Substitutions in a minibinder directed at the anti-sigma F factor antagonist

The target was the anti-sigma F factor antagonist.

Target sequence: MGEIVKVKDDMLKINLKGEIDHHIASIIKDEIDRYIEKHKIKNILFNFKDVSFMDSSGVGMIIGRYKKLQKTGGKIGVIYLTPQVKKIFDISGLLNIVNCFRDEREAIEKL

Starting binder sequence: GLSKAEIELIESLVIAVYPGFGDGDEAYKHLSRTARQMEDPDIKAAIKKYAKKHYKKFKAEYLARKAANQ

Co-folded model of the target and the binder:
């Protein structure tokens, strides 16, 4: 699954790894929701550097978090989309609801 | 044309959009925008086809749940 780290008091950075399937997507969803409830998270940054594949359950997980953050004006950022994962983003329309950045530094500055 | 595997992937992605948004109208608008932006005509057509197909199913299920919670 990967590492979840709080940054800037209100940003949650999620370092994903491996393949994002139904089981992994459910775990990530629950962990993010727990952090949002406990820590007043406004923005989420997904790091896809070590992600080789994501299925449709990952799409649902990201959209659900987008809708949850939208209620408080929060945003989702992504970095390091691989070509394989970017194709999933294109087909599902995720690029219309997330913000893409070159690296973590840019995301922290502009998200 | 798209392979069987490609078609199945596109449909699965379209299906996942609906519960993510939780509102069928919002999800359908999102998928319509996505299709308009798509350059590949086969992928565009598949998104349009499955967005329409699953909109009806999701909307009916959403309305049933809403009525049951009243």
């Amino acid at each position: 699954m990967g590492e979840i780290v709080k940054v800037k008091d209100d940003m949650l950075k999620i370092n994903l790894k491996g393949e994002i399937d139904h089981h992994i997507a459910s775990i990530i969803k629950d962990e993010i929701d727990r952090y949002i409830e406990k820590h007043k998270i406004k923005n989420i940054l997904f790091n896809f550097k070590d992600v080789s594949f994501m299925d449709s359950s990952g799409v649902g997980m990201i959209i659900g978090r987008y809708k949850k953050l939208q209620k408080t004006g929060g945003k989702i950022g992504v970095i390091y989309l691989t070509p394989q994962v970017k194709k999933i983003f294109d087909i599902s329309g995720l690029l219309n609801i997330v913000n893409c950045f070159r690296d973590e530094r840019e995301a922290i500055e502009k998200l | 044309g798209l392979s069987k595997a490609e078609i199945e992937l596109i449909e699965s992605l379209v299906i996942a959009v609906y519960p993510g948004f939780g509102d069928g109208d919002e999800a359908y608008k999102h998928l319509s925008r996505t299709a308009r932006q798509m350059e590949d005509p086969d992928i565009k057509a598949a998104i349009k086809k499955y967005a329409k197909k699953h909109y009806k199913k999701f909307k009916a299920e959403y309305l049933a749940r809403k009525a049951a919670n009243q």

All structures and changes in binding were predicted by computation rather than measured in the laboratory.

In the first trial, applying S12H and T34L to the binder was predicted to reduce binding sharply. In the starting design, Ser12 on the first helix had grazed target Ser56, and Thr34 on the second had rested against target Gly93. The variant could not be placed reliably on the target, so its contacts were unknown. Both new side chains were larger and may have crowded the interface, but their effects could not be separated. The starting sequence remained the working design.

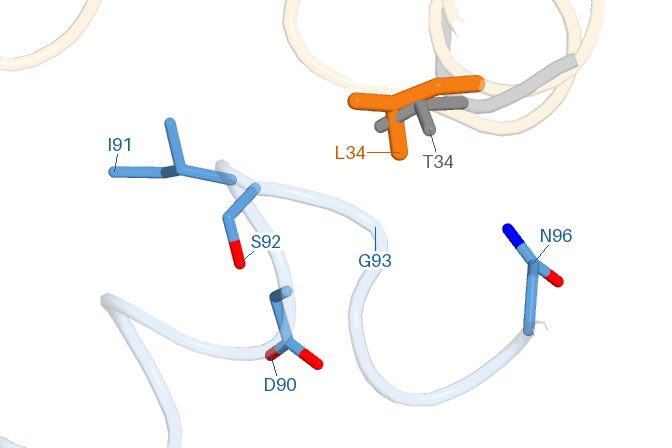
The T34L site is shown with target Asp90, Ile91, Ser92, Gly93 and Asn96, with the old side chain in gray, the new one in orange and the target residues in blue. These views use one predicted model apiece and draw its polar contacts as dashes; the text goes by what most predictions agree on, which may be fewer bonds.

With I10V and E26D in place in the second trial, the binder was predicted to bind less well. Its Val10 still lay against target Ile91, and Asp26 kept the salt bridge to target Lys67 but lost the packing that Glu26 had made with that lysine. Aspartate is one methylene shorter than glutamate, which suggested that length mattered as well as charge, although the smaller valine may have contributed. Neither substitution was kept.

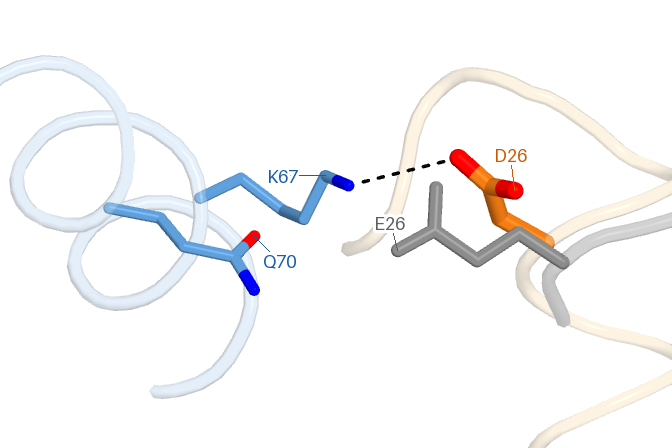
The E26D site is shown with target Lys67 and Gln70.

The third trial introduced L9E and A16L, and it seemed from the prediction that this variant bound far less strongly than the working design. Binder Leu9 had packed against target Ile88, and Ala16 against target Ser56, but no dependable binding arrangement emerged for the variant. A charge beside a hydrophobic residue, or a bulky side chain where a methyl group had fitted, could each have been responsible. The pair was discarded.

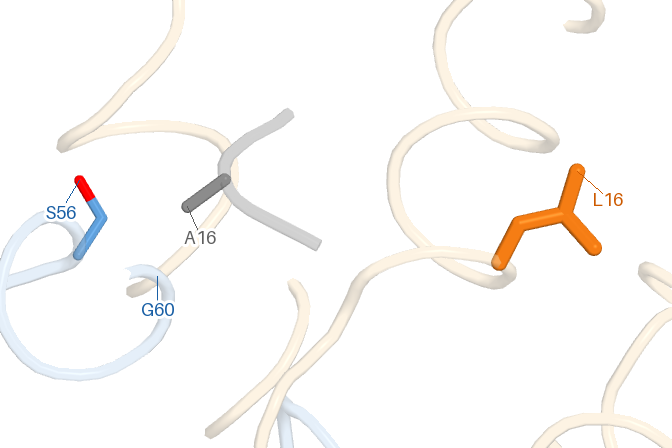
The A16L site is shown with target Ser56 and Gly60, with the variant superimposed on the earlier design's pose.

The L13I and K49F variant of the fourth trial was predicted to bind more avidly than the working design, and replaced it. Binder Ile13 retained the contacts of leucine with target Ser56, Ile88 and Ile91 and added Ser92, while binder Phe21 gained a contact with target Ile97. Position 49, on the third helix, had no persistent contact with the target as either residue. A better fit of the β-branched isoleucine was therefore the simpler explanation, though an indirect effect of Phe49 could not be excluded.

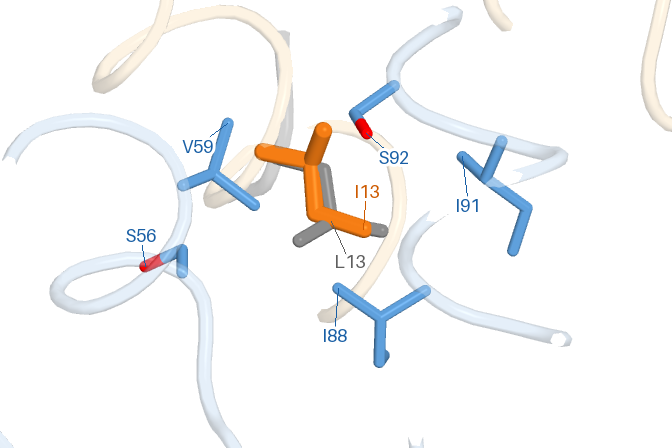
The L13I site is shown with target Ser56, Val59, Ile88, Ile91 and Ser92.

When I10F was applied in the fifth trial, predicted binding fell steeply. Binder Phe10 met target Ile91 as isoleucine had, binder Leu9 also reached Ile91, and binder Phe21 lost target Ile97. These modest changes did not account for so large a loss, although the aromatic ring may have been too bulky for the site. Ile10 was retained.

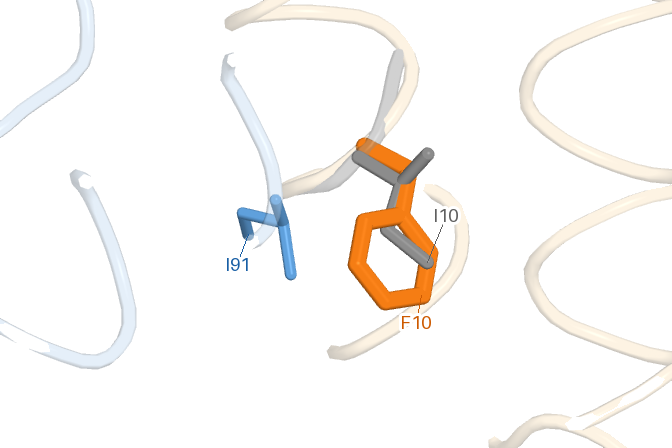
The I10F site is shown with target Ile91.

With I13L and A51K in place in the sixth trial, the binder was expected to bind far worse, and it had no well-defined position on the target. The first substitution removed the isoleucine that had contacted target Ser56, Ile88, Ile91 and Ser92; the second altered a third-helix residue with no lasting target contact. Since the starting design had formed an interface with Leu13, the reversion alone seemed an incomplete explanation, and Lys51 may have disturbed the binder's own fold. Both were dropped.

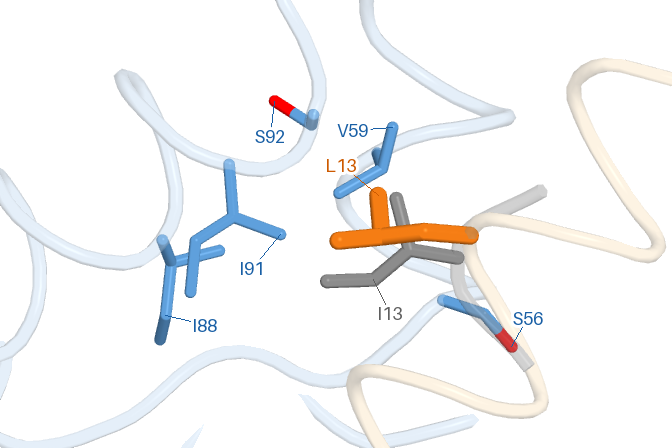
The I13L site is shown with target Ser56, Val59, Ile88, Ile91 and Ser92.

In the seventh trial, the G20S variant seemed, as modelled, to bind about as strongly as the working design. Gly20, on the binder's first helix, had only skimmed target Gly60, Ile63, Gly64 and Lys67, whereas serine packed against Gly60 and Ile63 and hydrogen-bonded to the Gly60 backbone. Binder Glu6 also gained a salt bridge to target Lys87, while binder Phe21 lost target Ile97. The added contacts brought no net predicted benefit, and Gly20 stayed.

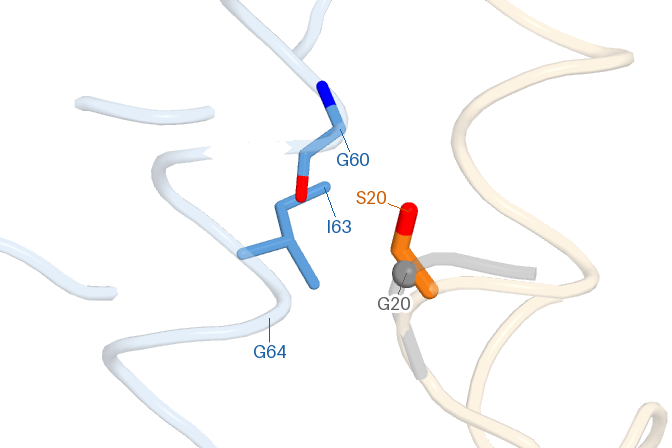
The G20S site is shown with target Gly60, Ile63 and Gly64.

The E26M variant of the eighth trial was expected to bind less avidly than the working design. Glu26, on the binder's second helix, had both packed against target Lys67 and paired with its charge, whereas the neutral methionine found no stable partner. Binder Phe21 again lost target Ile97. This single substitution suggested that the lysine was best met by an acidic side chain, and Glu26 was kept.

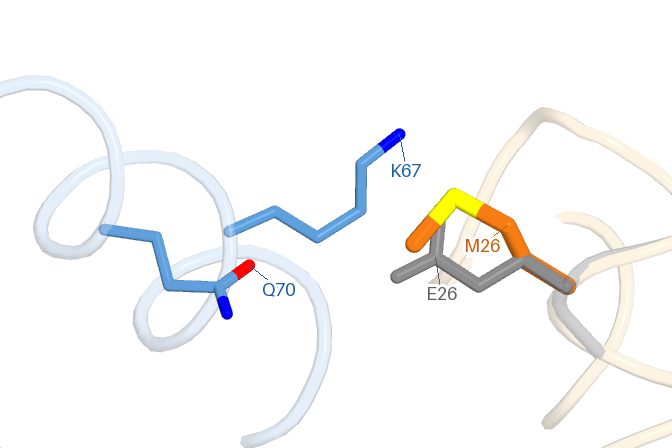
The E26M site is shown with target Lys67 and Gln70.

When M38Q was applied in the ninth trial, predicted binding went up. Met38, in a binder loop, had only brushed target Asp90 and Ile91, but glutamine formed a hydrogen bond to the Asp90 backbone. Its amide offers a donor that methionine lacks, at a similar reach, and probably helped to anchor the loop. The gain came even though binder Ile10 lost its packing with target Ile91, and Phe21 its packing with target Ile97. This variant became the working design.

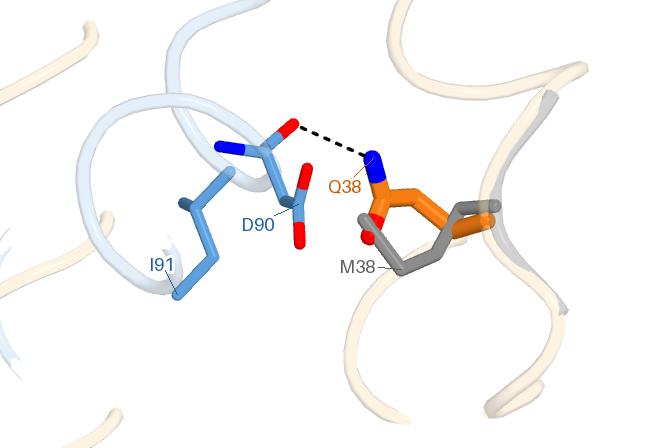
The M38Q site is shown with target Asp90 and Ile91.

With F21I and E26D in place in the tenth trial, the binder was computed to bind far worse. Its Phe21, on the first helix, had spanned target Ile63, Tyr66 and Lys67, while isoleucine scarcely reached Ile63. Asp26 this time made no lasting contact, and the return of binder Ile10 to target Ile91 did not compensate. The two substitutions probably weakened the same patch, since both original residues had held Lys67, and neither was adopted.

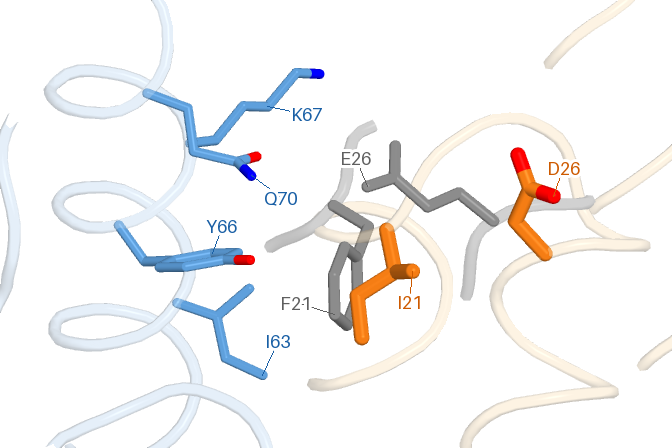
The F21I and E26D sites are shown with target Ile63, Tyr66, Lys67 and Gln70.

The eleventh trial combined G20N and T34V, and the variant appeared in the prediction to bind less strongly than the working design. Binder Asn20 lay against target Gly60, Ile63 and Gly64, and Val34 added target Ser92 to the existing Gly93 contact, but binder Glu26 no longer packed against target Lys67. Asparagine may have crowded the target helix, or valine may have suited the nearby polar groups less well than threonine. The contacts did not decide between these readings, and the variant was set aside.

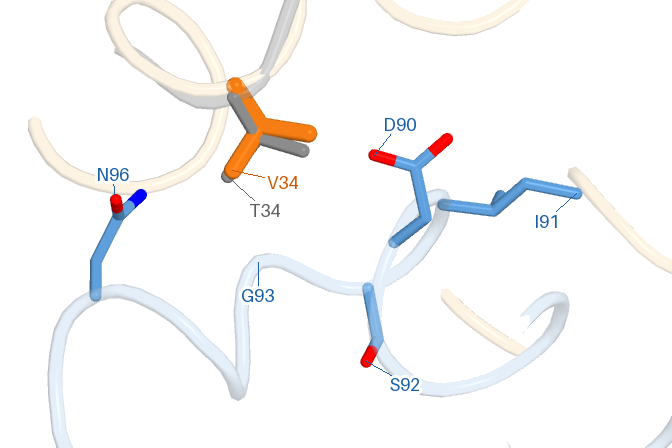
The T34V site is shown with target Asp90, Ile91, Ser92, Gly93 and Asn96.

The F21I and T34S variant of the twelfth trial was predicted to bind far less avidly than the working design, and yielded no trustworthy complex. It lacked both the ring that had covered target Ile63, Tyr66 and Lys67 and the threonine methyl group at the position facing target Gly93. A second poor result with Ile21 pointed toward the missing ring, without clearing Ser34. The working design was unchanged.

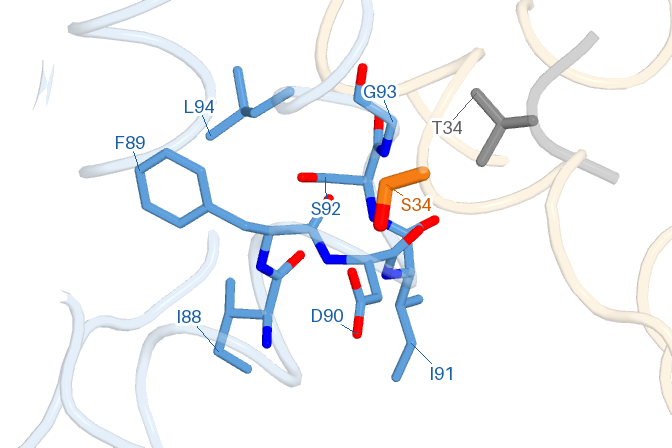
The T34S site is shown with target residues Ile88 to Leu94, with the variant superimposed on the earlier design's pose.

When L9V and S12N were applied in the thirteenth trial, computed binding dropped greatly. Binder Leu9 had packed against target Ile88, but the shorter valine made only glancing contact with Ile88 and Ile91. Asn12, like serine, hardly touched target Ser56. The binder also shifted on the target, perhaps because its first helix had lost a hydrophobic support. Neither substitution was carried forward.

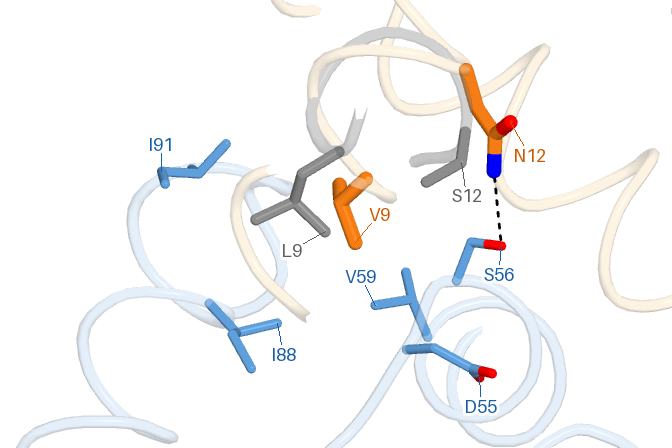
The L9V and S12N sites are shown with target Asp55, Ser56, Val59, Ile88 and Ile91.

With A16P in place in the fourteenth trial, the binder was predicted to bind worse. Proline still rested against target Ser56, but binder Ile13 lost that contact, while the backbone of binder Ser12 gained a hydrogen bond to Ser56 and Ile10 regained target Ile91. Proline cannot donate a helical backbone hydrogen bond, so the rearrangement may have reflected strain in the first helix. Ala16 was retained.

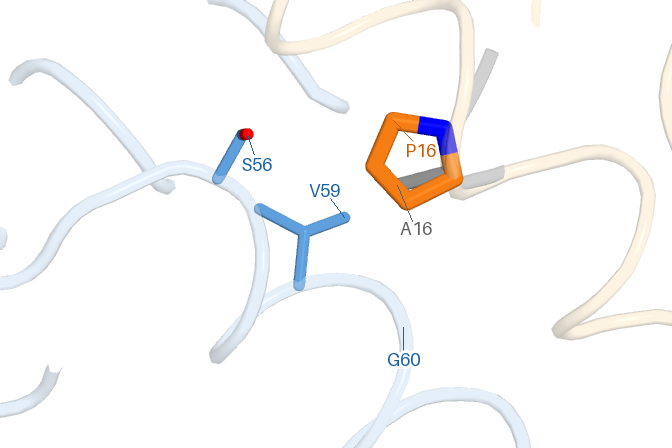
The A16P site is shown with target Ser56, Val59 and Gly60.

In the fifteenth trial, the S12L and F21V variant seemed, as modelled, to bind far less strongly than the working design. Binder Leu12 remained at the margin of target Ser56, and Val21 only grazed target Ile63 and Lys67, leaving Tyr66 uncontacted. Packing was also lost between binder Leu9 and target Ile88, and between binder Glu26 and target Lys67. A smaller branched residue again appeared unable to replace the ring, although Leu12 may have added to the loss. Both were rejected.

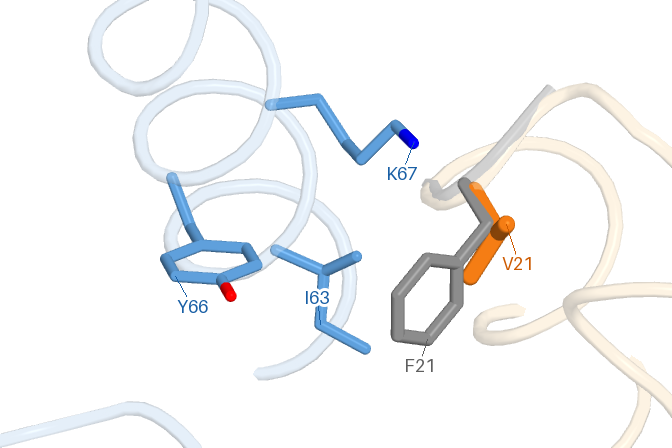
The F21V site is shown with target Ile63, Tyr66 and Lys67.

The Q38V variant of the sixteenth trial was expected to bind less avidly than the working design. Valine, short and nonpolar, lost the hydrogen bond to the backbone of target Asp90 and only brushed that residue. Binder Ile10 and Phe21 recovered their contacts with target Ile91 and Ile97, respectively, which suggested that these were worth less than the hydrogen bond. Gln38 was kept.

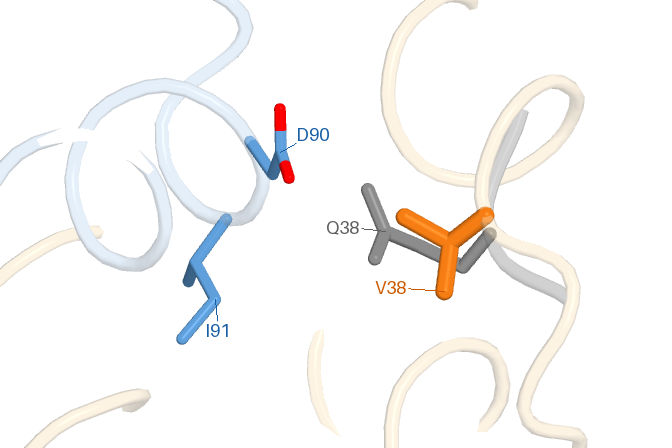
The Q38V site is shown with target Asp90 and Ile91.

When E8D was applied in the seventeenth trial, predicted binding stayed essentially flat. Neither glutamate nor aspartate at this position on the binder's first helix engaged the target consistently, and the charge was conserved, which probably explained the indifference. The substitution was not adopted.

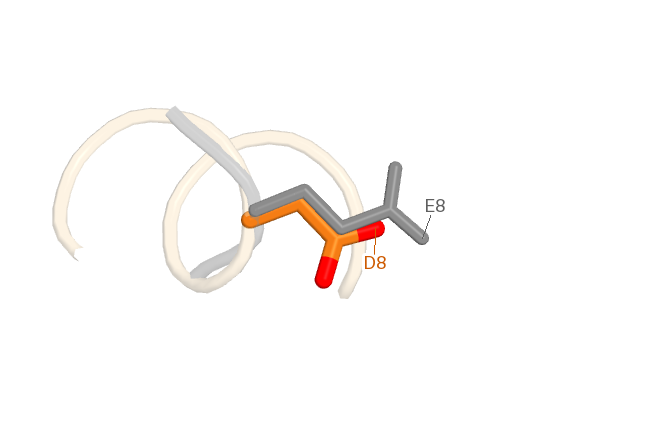
The E8D site is shown, with no target residue near enough to be drawn.

The best design overall was thus the one from the ninth trial, carrying L13I, M38Q and K49F. It was predicted to bind far better than the starting design, and its interface was modelled with confidence.

Final binder sequence: GLSKAEIELIESIVIAVYPGFGDGDEAYKHLSRTARQQEDPDIKAAIKFYAKKHYKKFKAEYLARKAANQ

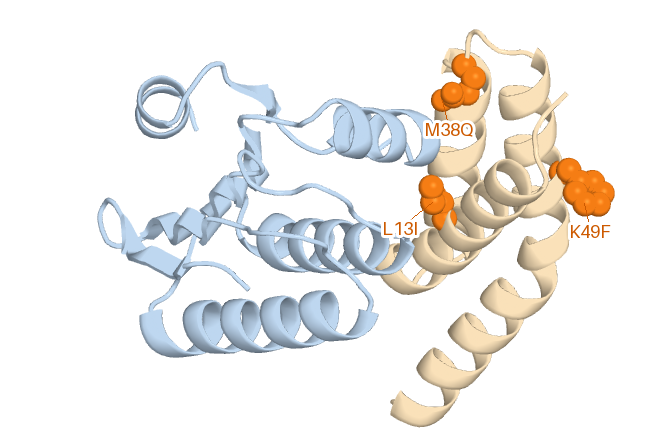
The whole final complex is shown with the target in pale blue, the binder in pale orange and the side chains changed by L13I, M38Q and K49F as orange spheres.

Taken together, the predictions favored a first helix presenting closely fitted hydrophobic side chains: Leu9 against target Ile88, Ile13 among target Ser56, Ile88, Ile91 and Ser92, a small Ala16 against target Ser56, Val17 against target Ile63, and an aromatic Phe21 across target Ile63, Tyr66 and Lys67. The preferences at positions 9, 13 and 21 were inferred from paired substitutions, and Val17 was never varied.

On the second helix and the loop, the predictions favored polar residues with adequate reach. The clearest cases were Glu26, paired with target Lys67, and Gln38, hydrogen-bonded to the backbone of target Asp90. Binder Thr34 sat against target Gly93, and every variant that replaced it fared worse, though always alongside another substitution. Binder His30 bonded to the backbone of target Ser92, and Arg33 and Gln37 engaged target Asn96, but these three went untested. The predictions argued against an aromatic ring at binder position 10, proline at 16 and nonpolar residues at 26 or 38 and, less directly, against smaller side chains at 9, 21 or 26, a charge at 9 and added bulk at 16 or 34.